Biochemist: The target is a STAS/SEC14 domain-containing protein from Sphingomonadaceae: MFELSYDPKRVLLHVVQRGYWSLPVFRDFEAAFLKIHAEIRRTHRHYRVLADCRDYAVQSAEVGEAFASLFTKLMAENHGHYAILAASALNKLQAKRAIPQPNVQVFTDQDAAMAWLFEPGSLPD

The starting binder is a nanobody: QVQLVESGGGMVQPGGSLRLSCAASGFISFNAKESWVRRAPGKGPEWVSTIRVFEGDTSYADSVKGRFTISRDNAKNTLYLQMNSLKPEDTALYYCARTDTSESYGEKTHWGQGTQVTVSS

Here is the predicted structure of the unmutated complex.
């Protein structure tokens, strides 16, 4: 299950990812994310993301590879700060290994994630 | 804090045109819908038109098809209703509404205060 919502004032996309996904669920998420990515970018080259993954299960290899492909497409265009909330320090380490982009950081503390998302330079020009 | 503020109402002669605006703020869910609903004197609410914010598809009540056009400028976060060929029966208080969805709360609908449209000679 997923949710996407956007705050135009803060240029902030809020993403919630929960549970274990089938590939069809991932494809629905991919389509939704790509659409909102394009819509935001009509007015902003970059945007902030808070991805709440605290209730997100470890996914199959197939879904994981599909995520990596989607992430590569998105990060080719969006260089805004992308914060991922993970449930534990172990999940944080695993996610960080899988996501090398410098504008992506993994947090277990939501306040820390929010502070980082609005630091100077969080939306490059 | 979703807020919706309508403007653009007024008095117009039959056959005239008006454009209503609804300025929105706050988070917008991916499946969000925005609608115009009107309330004529002495009548209950009547759905007029709906647009899906990010998908862009639209729908209209039969009574307004061909005369009214719903649109949204997502850059300005503003919903519009272009009303042409206005008739006395279009006289009403016009509200914008936004329905957001989430697994957490299901559906929430937010309403503006309304803007008055009066069509008379």
């Amino acid at each position: 299950m997923f949710e996407l919502s956007y705050d135009p004032k803060r240029v902030l996309l809020h993403v919630v990812q929960r549970g274990y996904w089938s590939l069809p669920v991932f494809r629905d998420f991919e389509a939704a994310f790509l659409k909102i990515h394009a819509e935001i970018r009509r007015t902003h080259r970059h945007y902030r993301v808070l991805a709440d993954c605290r209730d997100y299960a470890v996914q199959s290899a197939e879904v994981g590879e599909a995520f990596a492909s989607l992430f590569t497409k998105l990060m080719a265009e969006n260089h805004g700060h992308y914060a991922i909330l993970a449930a534990s320090a172990l999940n944080k380490l695993q996610a960080k290994r899988a996501i090398p982009q410098p504008n992506v950081q993994v947090f277990t503390d939501q306040d820390a994630a929010m502070a980082w998302l609005f630091e100077p330079g969080s939306l490059p020009d | 804090q979703v807020q919706l503020v309508e403007s653009g109402g007024g008095m117009v002669q039959p056959g005239g045109s008006l454009r209503l605006s609804c300025a929105a703020s706050g988070f917008i869910s991916f499946n969000a819908k925005e609608s115009w609903v009107r309330r004529a004197p002495g009548k209950g609410p009547e759905w007029v038109s709906t647009i899906r914010v990010f998908e862009g598809d639209t729908s209209y009540a039969d009574s307004v098809k061909g005369r009214f056009t719903i649109s949204r400028d997502n850059a300005k976060n503003t919903l519009y209703l272009q009303m042409n060929s206005l008739k006395p029966e279009d006289t009403a208080l016009y509200y914008c509404a936004r329905t957001d969805t989430s697994e957490s709360y299901g559906e929430k609908t937010h309403w503006g205060q309304g803007t008055q449209v009066t069509v008379s000679s």

Where is the site?

Structural biologist: It spans the target's N-terminal strand, nearby strand residues V16 and R18, and a helical face from A32 to T43. Numbering is sequential along each chain, not by antibody convention. All structures and binding changes here are computed rather than measured. Each variant is compared with its parent, the best design so far.

Biochemist: Can the variant with I28S in CDR1 and S104R in CDR3 out-bind the start?

Structural biologist: No, it is predicted to fall short. Neither design is placed reliably on the target, so contacts cannot explain why.

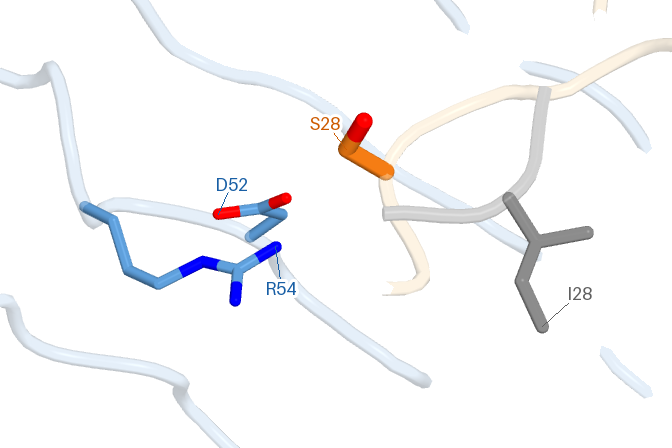
I28S near target D52 and R54, with the old binder overlaid on the new pose, the old side chain gray, the new orange and target residues blue. Only one of the repeated predictions is pictured each time, with dashes for its possible hydrogen bonds; only those that persist from model to model count as bonds in the text.

Biochemist: Good or bad for binding: K33T in CDR1?

Structural biologist: Neither, by prediction, so the parent stays. The swap removes a positive charge, and the pose remains uncertain.

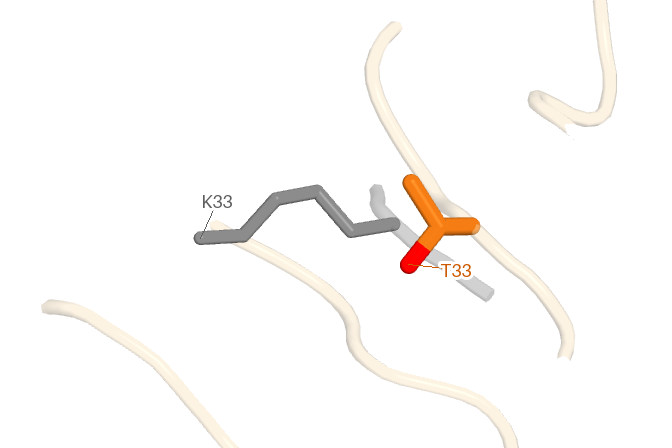
K33T, with no target residue close enough to draw.

Biochemist: Does G26N in CDR1 reduce affinity?

Structural biologist: Yes, it reduces predicted affinity. Asparagine adds a polar side chain where there was none, but there is no dependable interface to inspect.

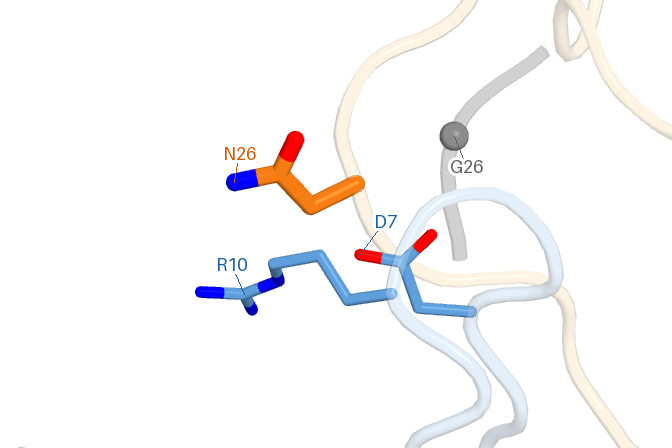
G26N near target D7 and R10.

Biochemist: Tell me whether G26F with S29D, both in CDR1, binds better or worse.

Structural biologist: Worse, as modelled. An aromatic ring and a negative charge arrive together, and the unsettled pose implicates neither in particular.

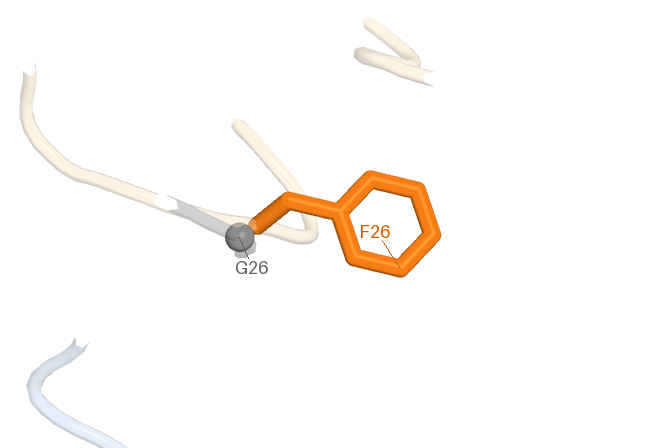
G26F, with no target residue within drawing range.

Biochemist: Can G26L out-bind the parent?

Structural biologist: No, its computed binding falls short, again without a trustworthy pose. Both polar and hydrophobic replacements lose, so the loop may need glycine's small size or backbone freedom.

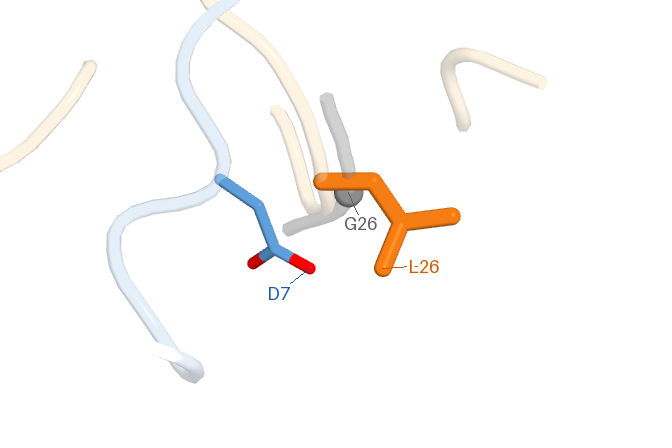
G26L near target D7.

Biochemist: Good or bad: F30W in CDR1?

Structural biologist: Good for predicted binding, and it becomes the parent. A credible pose appears, with W30 against target F2, L4 and A32, bridging strand and helix, and a backbone hydrogen bond to L4's backbone. The larger ring plausibly suits this hydrophobic patch.

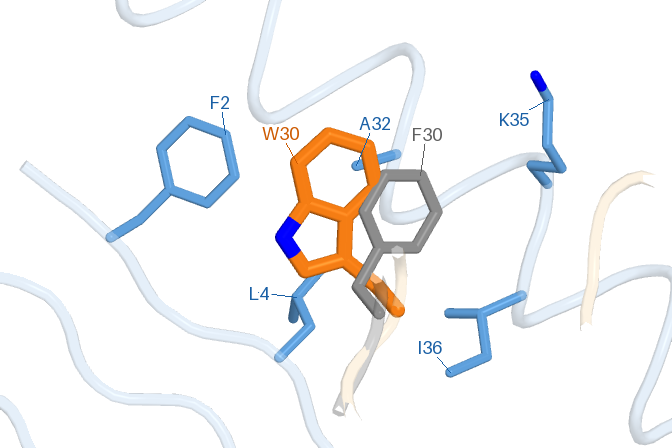
F30W among target F2, L4, A32, K35 and I36.

Biochemist: Does W30Y, together with E103L in CDR3, reduce affinity?

Structural biologist: No, it raises predicted affinity greatly, and both swaps carry forward. Y30 keeps tryptophan's contacts. Where E103 rested against target M1, L103 reaches M1, F2, E3, V16 and R18, keeping the backbone hydrogen bond to E3. Replacing an acid beside the target's E3 with a hydrophobic group looks helpful, though neither swap is isolated here.

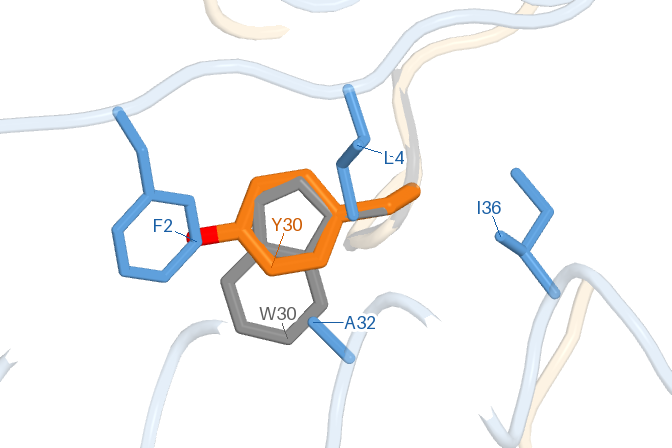
W30Y among target F2, L4, A32 and I36.

Biochemist: Tell me whether L103N leaves binding better or worse.

Structural biologist: Worse, in the prediction. N103 keeps the backbone bond to target E3, but its packing shrinks to M1. A small polar amide apparently cannot replace leucine against target V16 and the aliphatic part of R18.

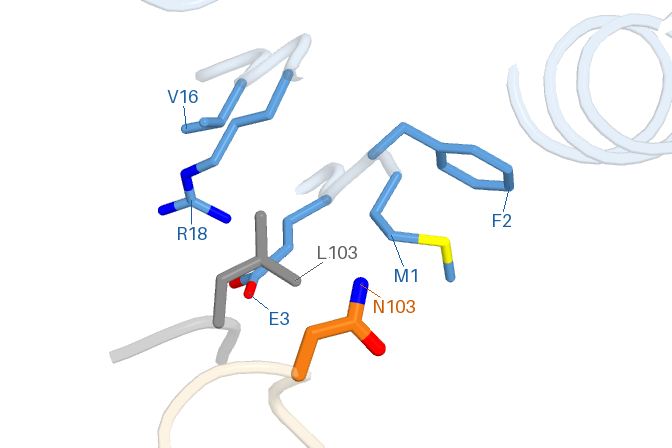
L103N with target M1, F2, E3, V16 and R18.

Biochemist: Can Y105G in CDR3 out-bind the parent?

Structural biologist: No, it is expected to fall short. Neither residue touches the target consistently, yet binder L103 loses its bond to target E3 and its packing against R18. The tyrosine may support the loop's shape, which flexible glycine would loosen.

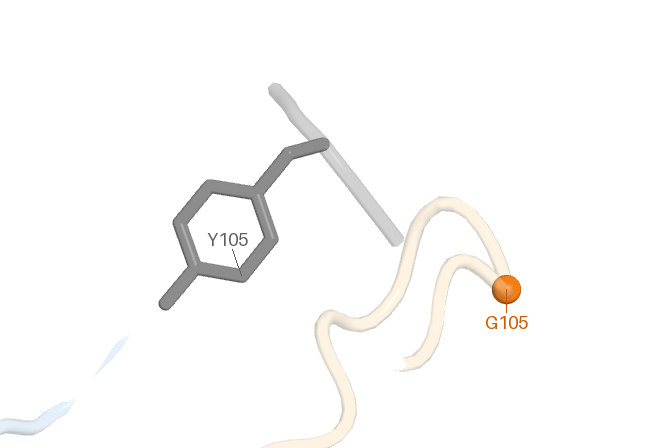
Y105G, with the old binder overlaid on the new pose and no target residue near enough to draw.

Biochemist: Good or bad: F27Y in CDR1 with F54M in CDR2?

Structural biologist: Very bad for modelled binding. F27 lies against target S5, Y6, D7, L12 and H14; Y27 gives up L12 and H14 and hydrogen-bonds to R10. F54 meets target Y6, I36 and E39, and M54 loses Y6. Binder N74 gains contact with target E39, evidently without compensating. Either swap could be responsible.

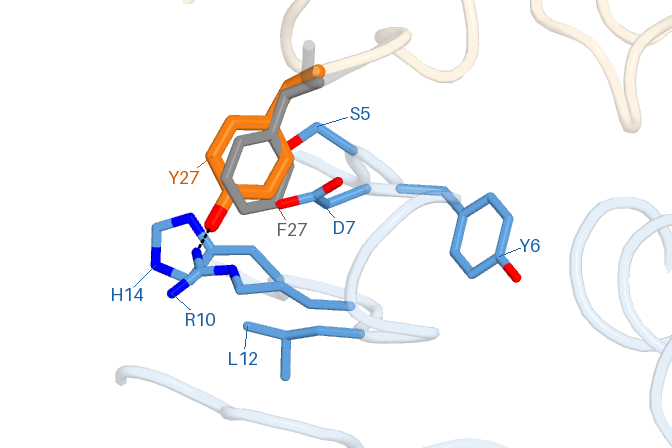
F27Y with target S5, Y6, D7, R10, L12 and H14.

Biochemist: Does S29D alone reduce affinity?

Structural biologist: Yes, predicted affinity drops sharply. Both serine and aspartate only graze target L4 and S5, but binder L103 loses its bond to target E3 and its packing on V16 and R18. Perhaps adding negative charge near an already acidic strand shifts the binder.

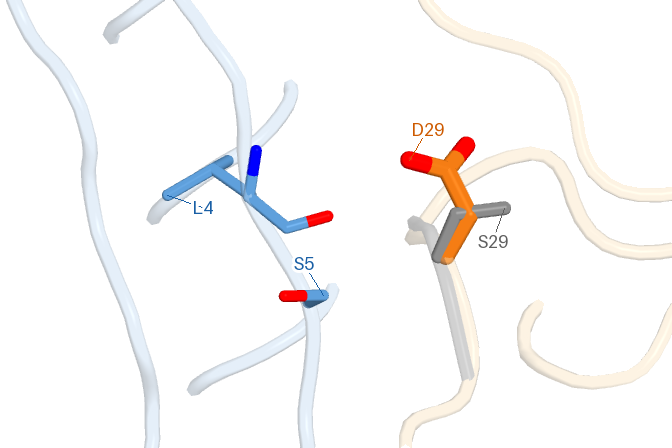
S29D beside target L4 and S5.

Biochemist: Tell me whether L103I binds better or worse.

Structural biologist: Worse, as computed. Isoleucine touches the same target residues but loses the backbone bond to E3. Its branch sits closer to the backbone and may disturb that geometry, so hydrophobicity alone seems insufficient.

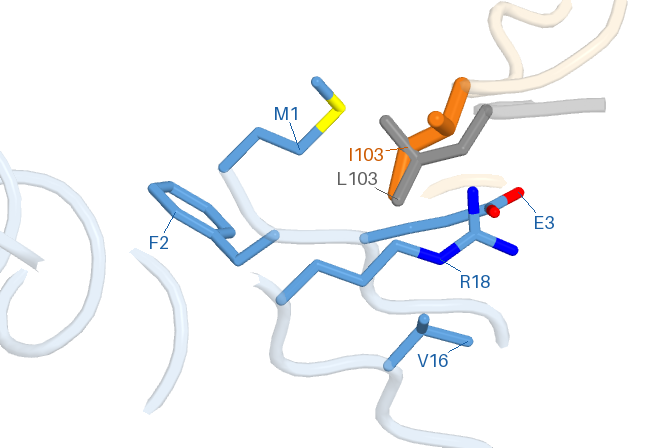
L103I with target M1, F2, E3, V16 and R18.

Biochemist: Can L103R out-bind the parent?

Structural biologist: No, it falls short in the prediction. R103 merely brushes target M1, losing leucine's packing and the backbone bond. A long, charged side chain probably fits poorly beside target V16 and the positive R18.

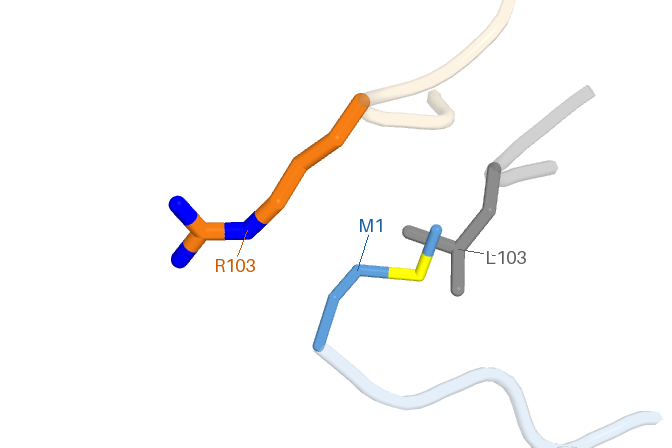
L103R near target M1, with the old binder overlaid on the new pose.

Biochemist: Good or bad: F54I, with T101D in CDR3?

Structural biologist: Very bad for expected binding. I54 keeps target I36 and E39 and adds K35, but loses Y6. D101, like threonine, only skims target E3, though it now puts an acid beside an acid. Lost aromatic packing and charge repulsion are both plausible, and this variant cannot separate them.

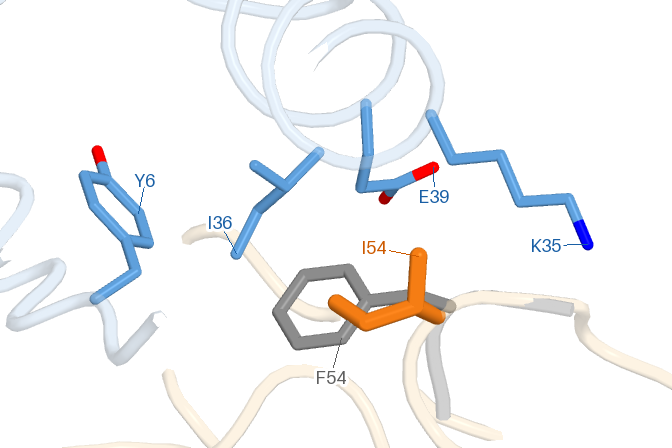
F54I with target Y6, K35, I36 and E39.

Biochemist: Does F27V reduce affinity?

Structural biologist: No, it raises predicted affinity and becomes the parent. Valine keeps target S5 and D7 while giving up Y6, L12 and H14. The contacts alone don't explain the gain; a compact side chain may sit more easily against the strand.

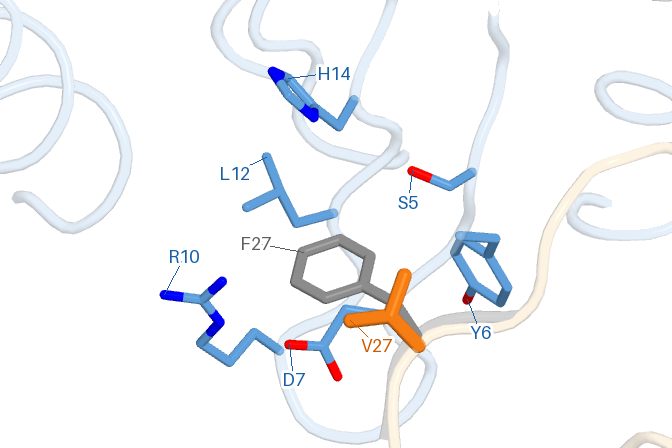
F27V with target S5, Y6, D7, R10, L12 and H14.

Biochemist: Tell me whether V27S, with S102K in CDR3, binds better or worse.

Structural biologist: Neither; modelled binding looks about equal, so the parent stays. S27 keeps target D7 but loses S5, while K102 settles against target E3, which serine hardly reached. A loss and a gain may cancel, or both swaps may be neutral.

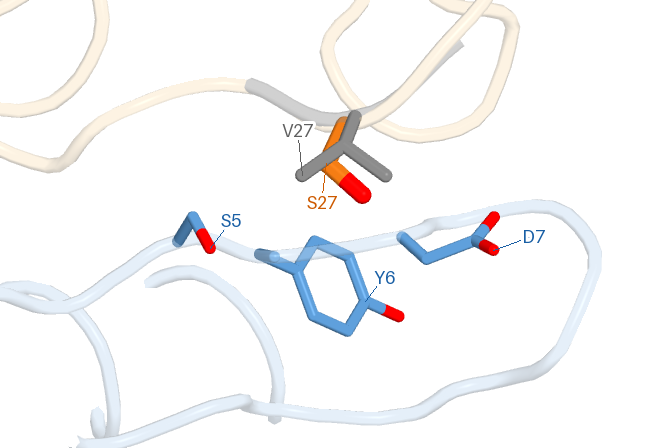
V27S beside target S5, Y6 and D7.

Biochemist: Can V27E with I28S out-bind the parent?

Structural biologist: No, it is predicted to fall far short. E27 hydrogen-bonds to target S5 and lies against Y6 and D7, bringing like charges close. S28 retains isoleucine's backbone bond with target Y6, but binder Y30 loses target F2. Repulsion from D7 or loss of isoleucine's bulk could be unsettling CDR1.

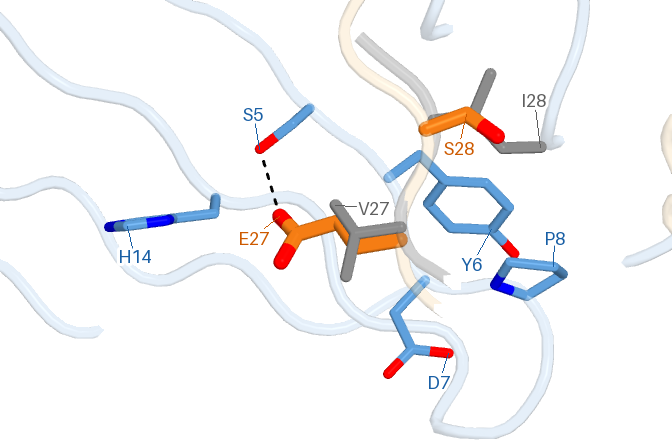
V27E and I28S with target S5, Y6, D7, P8 and H14.

Biochemist: Which design ranks best overall?

Structural biologist: The one carrying F27V, F30Y and E103L, predicted to bind far better than the start, with moderate confidence in its interface: QVQLVESGGGMVQPGGSLRLSCAASGVISYNAKESWVRRAPGKGPEWVSTIRVFEGDTSYADSVKGRFTISRDNAKNTLYLQMNSLKPEDTALYYCARTDTSLSYGEKTHWGQGTQVTVSS

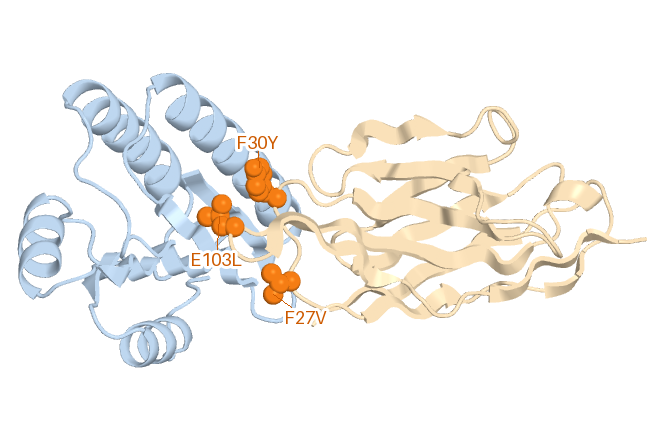
The final complex, with the target pale blue, the binder pale orange and side chains that differ from the start as orange spheres.

Biochemist: What does this target want from a binder?

Structural biologist: The predictions favor a CDR1 that pairs with the target's first strand, backbone to backbone, through binder I28 to target Y6 and binder Y30 to target L4. They favor compact valine at binder position 27, and tyrosine or tryptophan at 30, over target F2, L4 and A32.

At binder 103 they prefer leucine to asparagine, isoleucine or arginine, apparently because it both packs against target V16 and R18 and keeps the backbone bond to E3. Binder F54 links target Y6 to the helix and seems worth keeping, though its replacements come only in paired swaps. From the framework, N74 hydrogen-bonds to target E39 and A75 rests on target T43.

The predictions also favor keeping binder G26 and Y105, probably for loop shape. They disfavor new acids facing the strand that carries target E3 and D7, most clearly at binder position 29, and possibly at 27 and 101.